Interviewer: What is the starting design, and how does it sit on its target?
The target, an EVE domain-containing protein from Chloroflexota: MANTYWMIVTDKNNFNITEEKGFSIQGIDFRNRRKAVRMTENDRVLYYIKESRSFSATVTVTSDCFEDDSKIWENNNSDEKFPFRVNIEPNVVLKPEKFLDALQIAPTMEYIKKWPPESWYMAFYGMLHILSQRDFHFIENEMNRINRLNK
The starting minibinder, 91 residues long: SKDEEEEELEEKIQKLKLKLAKLLSKNKKKKPFYAKIAEKIDDNAVNIKELKEAIKILEKLIKFAEKDIDEKKAESVEKIAESLFKMKKLN

Computed backbone of the complex, before any changes:
């Protein structure tokens, strides 16, 4: 009942790797391990793409966190293996040309209200964040509207 | 405990990042440089020693942003941040 609403900040390449895996698994970096071990079945995840400052997809967590250091994702600046993993399943997945620009949404989010409007993206530094239920559902609803307009 | 100390250090880092963000909103020319250093810290500091170094770097960036200190002095902070980043790369 009391699900956690997560935001995962990723680069485009690692998002593409997750998509190529059919949105079946997501790994979390070592720095965020204390939050990652709290992830459990029925939690929700919103993906944010750093390069485009946009929201790309939502998924549902389908397992508890487990450790696995097999190589799936990449980090150019370290040997980070993203070893804290959960199984996931996709909910809303946008095409890259339809990713939801975060610029107009982020200043209104409860998560980042105290951040300057011109610097809101600094609040998103780090891979794993907790969102309010209100923010998550608002963003997912906007993403659903975009998907319907593709028809 | 070590978990409690890490949490306190991470909380301080978040407060310093917010302070830096507020200062940088007033100085667009320096914003990309200092924001890039803050991002590298968030990506790479994973233990108590590195978290303490991250705090020192953020405090220097805030001081430079408050005093509008020239970019040459800020280069030493960039080298310190790159060293922190590179240590994680070589293990």
């Amino acid at each position: 009942m009391a699900n956690t609403y997560w935001m995962i900040v990723t680069d485009k390449n690692n998002f593409n790797i997750t998509e190529e895996k059919g949105f079946s698994i997501q790994g979390i970096d070592f720095r965020n391990r204390r939050k990652a071990v709290r992830m459990t079945e029925n939690d929700r995840v919103l993906y944010y793409i750093k390069e485009s400052r946009s929201f790309s997809a939502t998924v549902t967590v389908t397992s508890d966190c487990f450790e696995d250091d097999s190589k799936i994702w990449e980090n150019n600046n370290s040997d980070e293996k993203f070893p804290f993993r959960v199984n996931i399943e996709p909910n809303v997945v946008l095409k890259p040309e339809k990713f939801l620009d975060a610029l107009q949404i982020a200043p209104t989010m409860e998560y980042i209200k105290k951040w300057p409007p011109e610097s809101w993206y600094m609040a998103f530094y780090g891979m794993l964040h907790i969102l309010s239920q209100r923010d998550f559902h608002f963003i997912e609803n906007e993403m659903n509207r975009i998907n319907r307009l593709n028809k | 405990s070590k978990d409690e100390e890490e949490e306190e250090l991470e909380e301080k880092i978040q407060k310093l990042k917010l302070k830096l963000a507020k200062l940088l909103s007033k100085n667009k020319k320096k914003k990309p440089f200092y924001a890039k250093i803050a991002e590298k810290i968030d990506d790479n500091a994973v233990n108590i020693k590195e978290l303490k170094e991250a705090i020192k770097i953020l405090e220097k960036l805030i001081k430079f942003a408050e005093k509008d200190i020239d970019e040459k002095k800020a280069e030493s902070v960039e080298k310190i941040a790159e060293s922190l980043f590179k240590m994680k790369k070589l293990n």

Designer: The structures and binding effects here are all predicted, not measured. The binder lays its first two helices against the target. Its E6, E10 and D42 form salt bridges within the target's cluster of R31, R33 and R34. Further along, its L18, A21, L24 and A35 rest on a patch around the target's W115 and M122.

Interviewer: The binder's K31, in helix 2, hydrogen-bonds to the target's S119 and E118 backbone and lies against Y121. What does K31L do?

Designer: Predicted affinity rises, and this variant becomes the incumbent, the design that further mutations build on. Leucine gives up the hydrogen bonds and nestles against E118 and S119. Nonpolar contact may be worth more here than bonds that water can also supply.

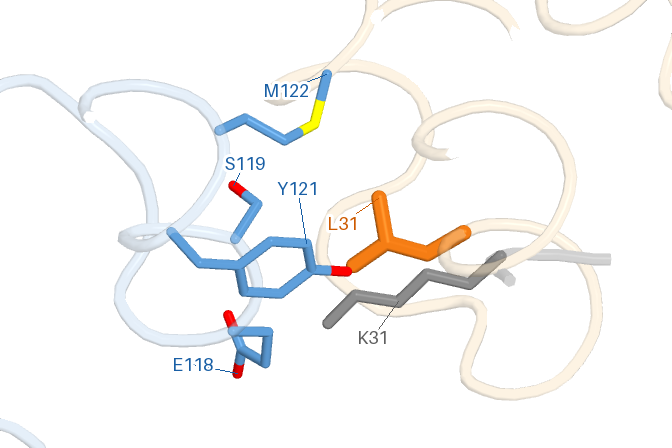
K31L beside target E118, S119, Y121 and M122, with the old side chain gray, the new one orange and the target's residues blue. Throughout, dashed lines are the polar contacts of just the one model drawn; the text counts only contacts that most of the models share.

Interviewer: Binder L18, in helix 1, leans on the target's K114 and W115. What about L18A?

Designer: It ranks far worse and is dropped. No reliable bound arrangement emerges, probably because a methyl group covers too little of the tryptophan.

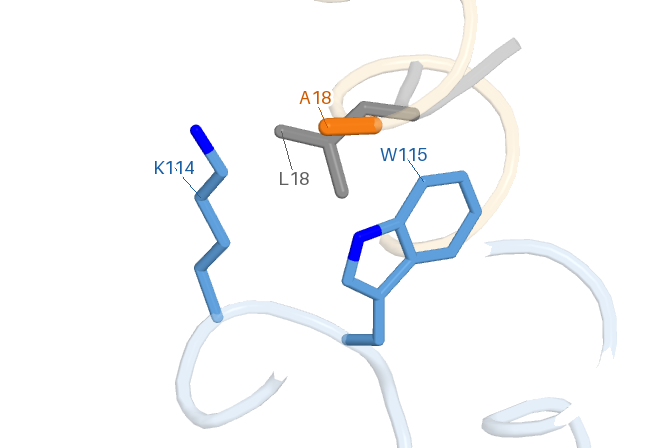
L18A with target K114 and W115.

Interviewer: K26Y changes a helix 1 lysine that has no lasting contact with the target.

Designer: It scores below the incumbent, so lysine stays. The binder's placement becomes uncertain, and the contacts don't say why.

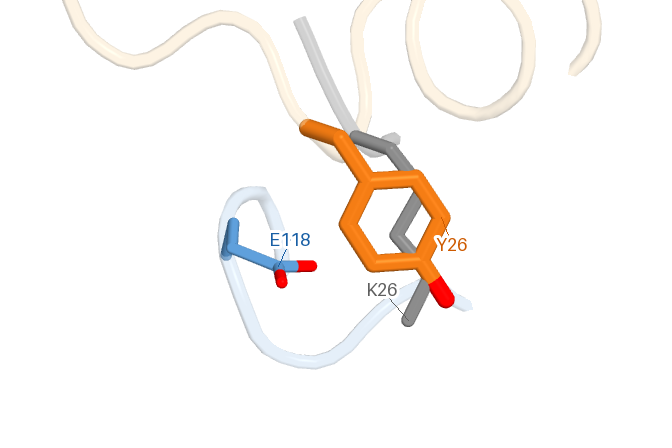
K26Y with target E118.

Interviewer: And E7L, where the helix 1 glutamate rests against the target's R34?

Designer: The ranking is about the same, and the mutation isn't kept. Leucine rests on R34 too, apparently an even trade.

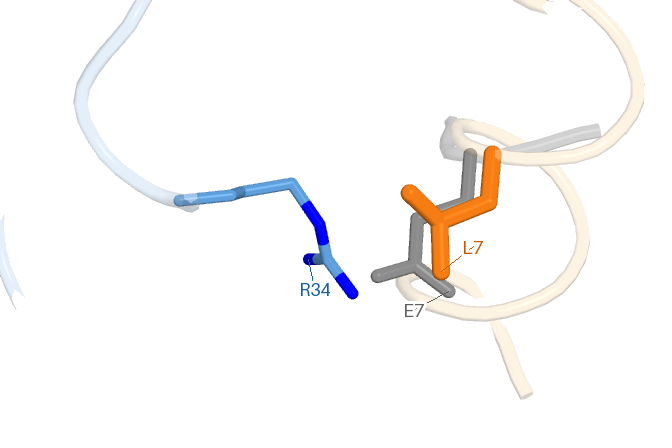
E7L with target R34.

Interviewer: The binder's K17, in helix 1, only grazes target W115, M122 and Y125. How does K17L fare?

Designer: Predicted affinity rises sharply, making this the incumbent. Leucine settles against W115 and Y125, while binder L20 picks up target M122. An aromatic pocket likely welcomes a hydrocarbon side chain more than a charge that must shed water.

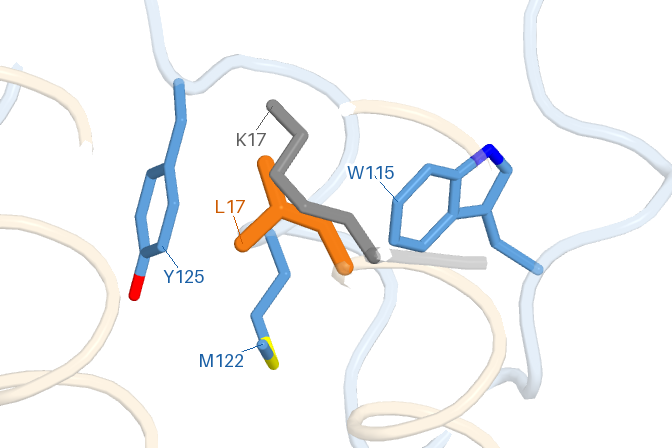
K17L among target W115, M122 and Y125.

Interviewer: Back to binder L18, on the target's K114 and W115. What about L18F?

Designer: It is predicted to be harmless but no help, so leucine remains. The ring touches the same partners, though binder L17 loses W115. Together with the alanine result, this suggests the position needs nonpolar bulk, with leucine's being enough.

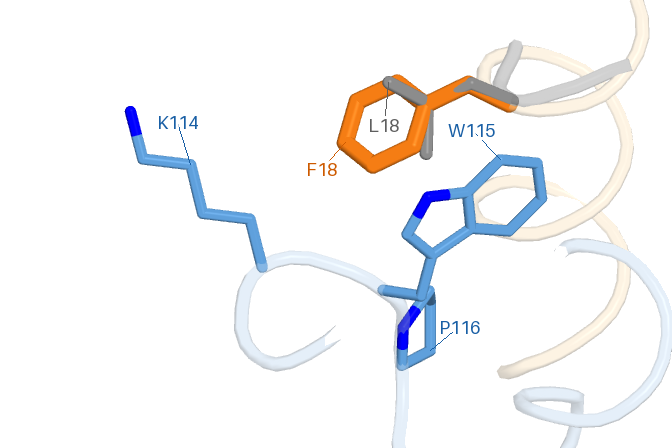
L18F with target K114, W115 and P116.

Interviewer: Binder E39, in helix 2, now pairs with the target's K50 and lies on Y125. What happens with E39D?

Designer: It ranks worse and is set aside. Aspartate keeps both contacts, although binder S25 loses target E118. The shorter side chain may reach its partners less comfortably.

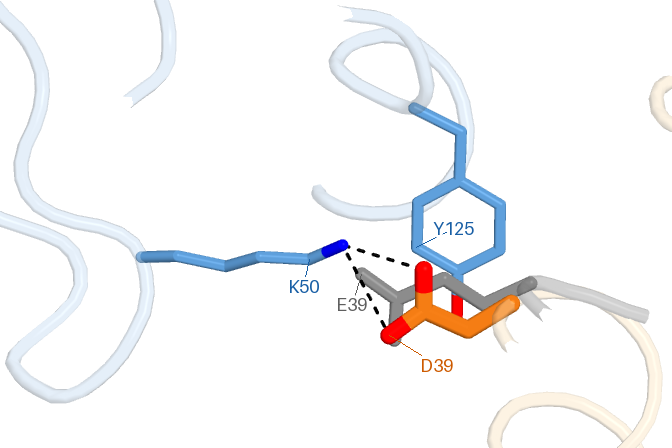
E39D with target K50 and Y125.

Interviewer: E6K reverses a helix 1 charge that forms salt bridges with the target's R33 and R34.

Designer: Predicted affinity falls steeply, and glutamate stays. Lysine finds a hydrogen bond to the backbone of target F30, but the salt bridges go, as does the one from binder E39 to target K50. The arginines presumably repel the new positive charge.

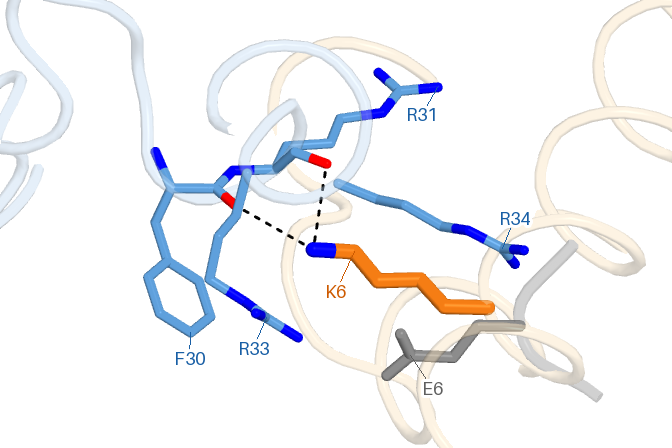
E6K near target F30, R31, R33 and R34.

Interviewer: What about E10R, where the helix 1 glutamate pairs with the target's R31?

Designer: That scores below the incumbent and is discarded. The new arginine lies against R31, replacing attraction with a close pair of like charges, which likely explains the drop.

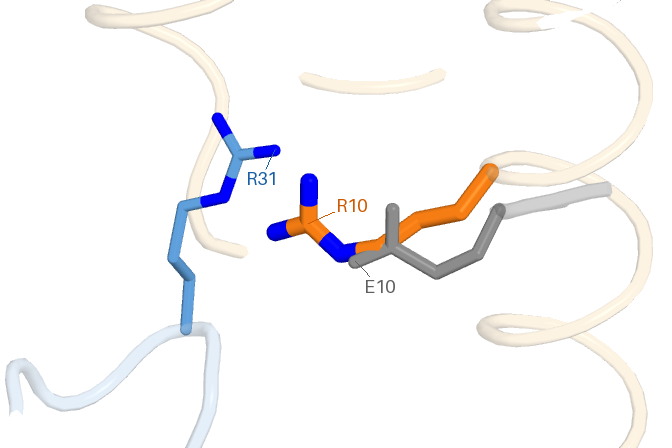
E10R with target R31.

Interviewer: E39F puts a ring in place of the binder glutamate that touches target K50 and Y125.

Designer: It is predicted to be very harmful, so it isn't kept. Phenylalanine contacts the target's M122 and Y125, but the salt bridge disappears and binder L17 slips off W115. The ring may disturb the neighboring fit as well as removing a charge.

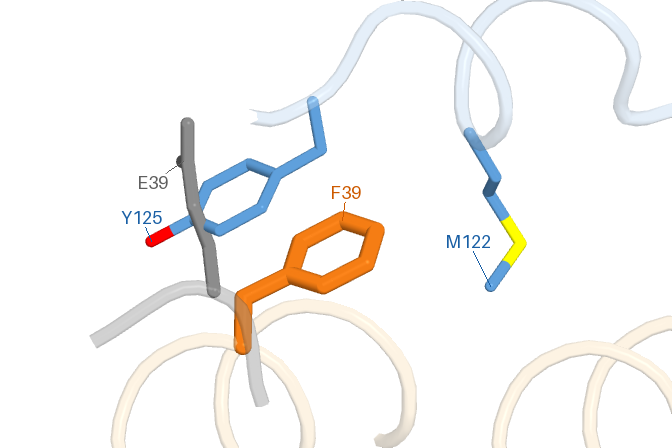
E39F with target M122 and Y125, the old binder laid onto the new pose.

Interviewer: And E39P, replacing that same partner of K50 and Y125?

Designer: It ranks far worse, leaving glutamate in place. The prediction offers no trustworthy docking. Proline lacks the backbone hydrogen that a helix needs, so it probably distorts helix 2.

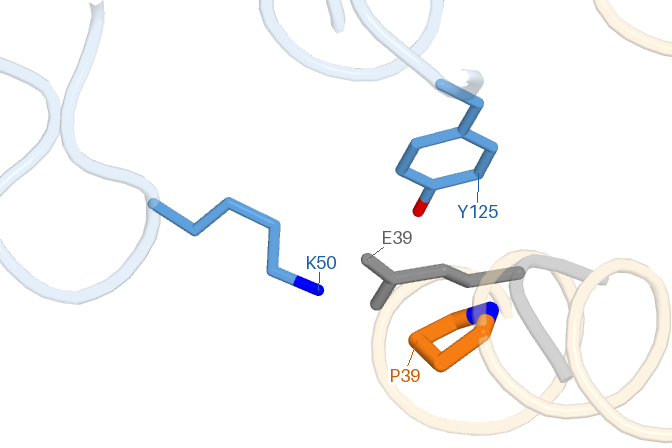
E39P with target K50 and Y125, the variant laid onto the earlier design's pose.

Interviewer: Binder I13, in helix 1, just brushes the target's R31. What does I13Y do?

Designer: It scores above the incumbent and takes its place. Tyrosine lies against R31, plausibly because an aromatic face suits arginine's flat, charged tip. Salt bridges shift as well: binder D3 and E7 gain them with target R33 and R34 respectively, while binder E6 loses R34 and E39 loses K50. The ring's own contact may therefore be only part of the reason.

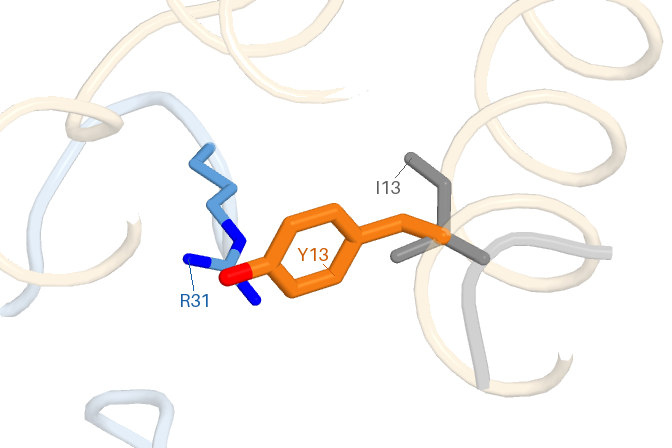
I13Y with target R31.

Interviewer: N44H changes a helix 2 asparagine that hardly reaches the target's N77.

Designer: Predicted affinity is essentially unchanged, and asparagine stays. Histidine makes fuller contact with N77, but that seems to add little.

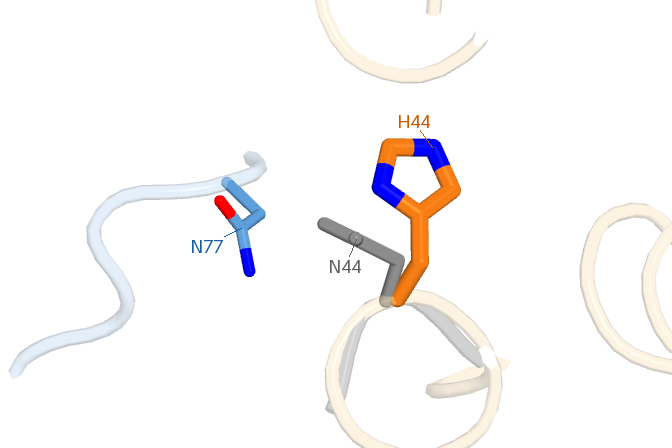
N44H with target N77.

Interviewer: The binder's A38, in helix 2, lightly touches target M122 and Y125. How about A38V?

Designer: It is predicted to be harmful and is not carried forward. Valine does press on Y125, so added contact alone isn't enough. Its branching may crowd the site or suit the helix less well than alanine.

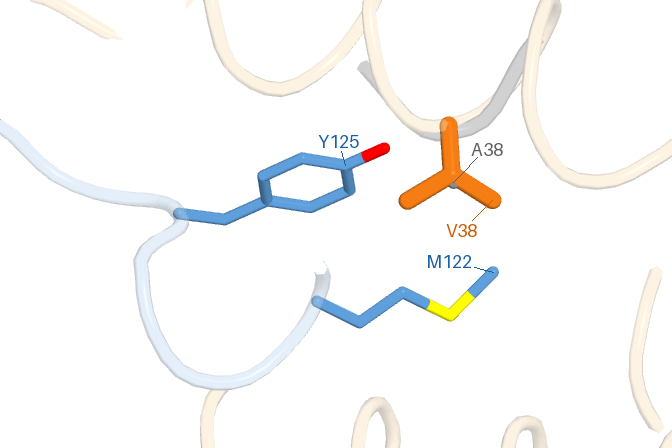
A38V with target M122 and Y125.

Interviewer: Binder L51, in helix 3, rests on the target's R31. What does L51D do?

Designer: Predicted affinity falls, so leucine stays. Despite its opposite charge, aspartate holds no contact with the target, and backbone hydrogen bonds from binder A45 and V46 to target R31 and F30 are lost. Leucine probably braces that loop against the target.

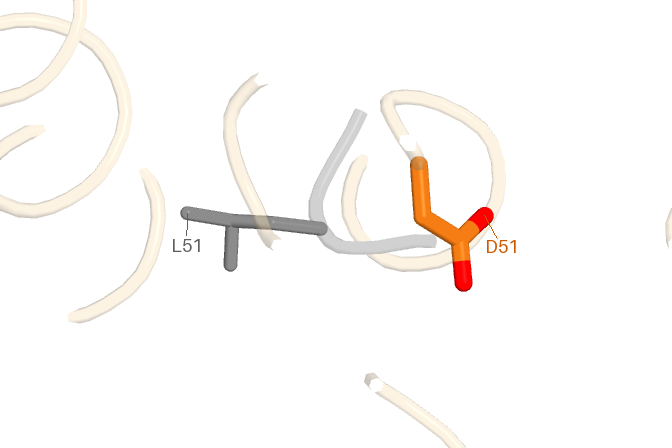
L51D, with the old binder laid onto the new pose and no target residue close enough to draw.

Interviewer: Which design comes out best overall?

Designer: The one carrying K31L, K17L and I13Y. It ranks far better than the start, and its interface is predicted with confidence.
Its sequence: SKDEEEEELEEKYQKLLLKLAKLLSKNKKKLPFYAKIAEKIDDNAVNIKELKEAIKILEKLIKFAEKDIDEKKAESVEKIAESLFKMKKLN

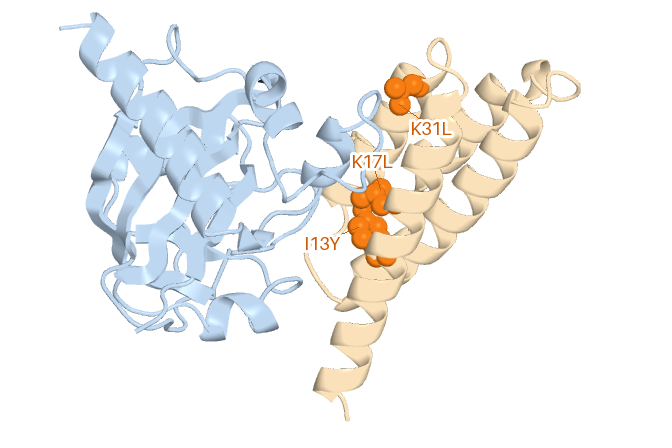
The whole final complex, with the target pale blue, the binder pale orange and the side chains that differ from the start as orange spheres.

Interviewer: So what does this target want from a binder?

Designer: Around the target's W115, M122 and Y125, the predictions favor nonpolar cover: leucine at binder position 17, and leucine or similar bulk at 18. They also prefer leucine to lysine at binder position 31, beside target E118 and S119. At the target's arginine cluster they favor acids at binder positions 6 and 10, with Y13 and L51 lying against target R31. In helix 2, glutamate is the best residue tried at 39, and alanine beats valine at 38.

They disfavor positive charges facing the arginines, shrinking binder L18 to alanine, putting proline at 39 and swapping L51 for an acid. Even the exposed-looking K26, with no lasting target contact, is better left as lysine than changed to tyrosine.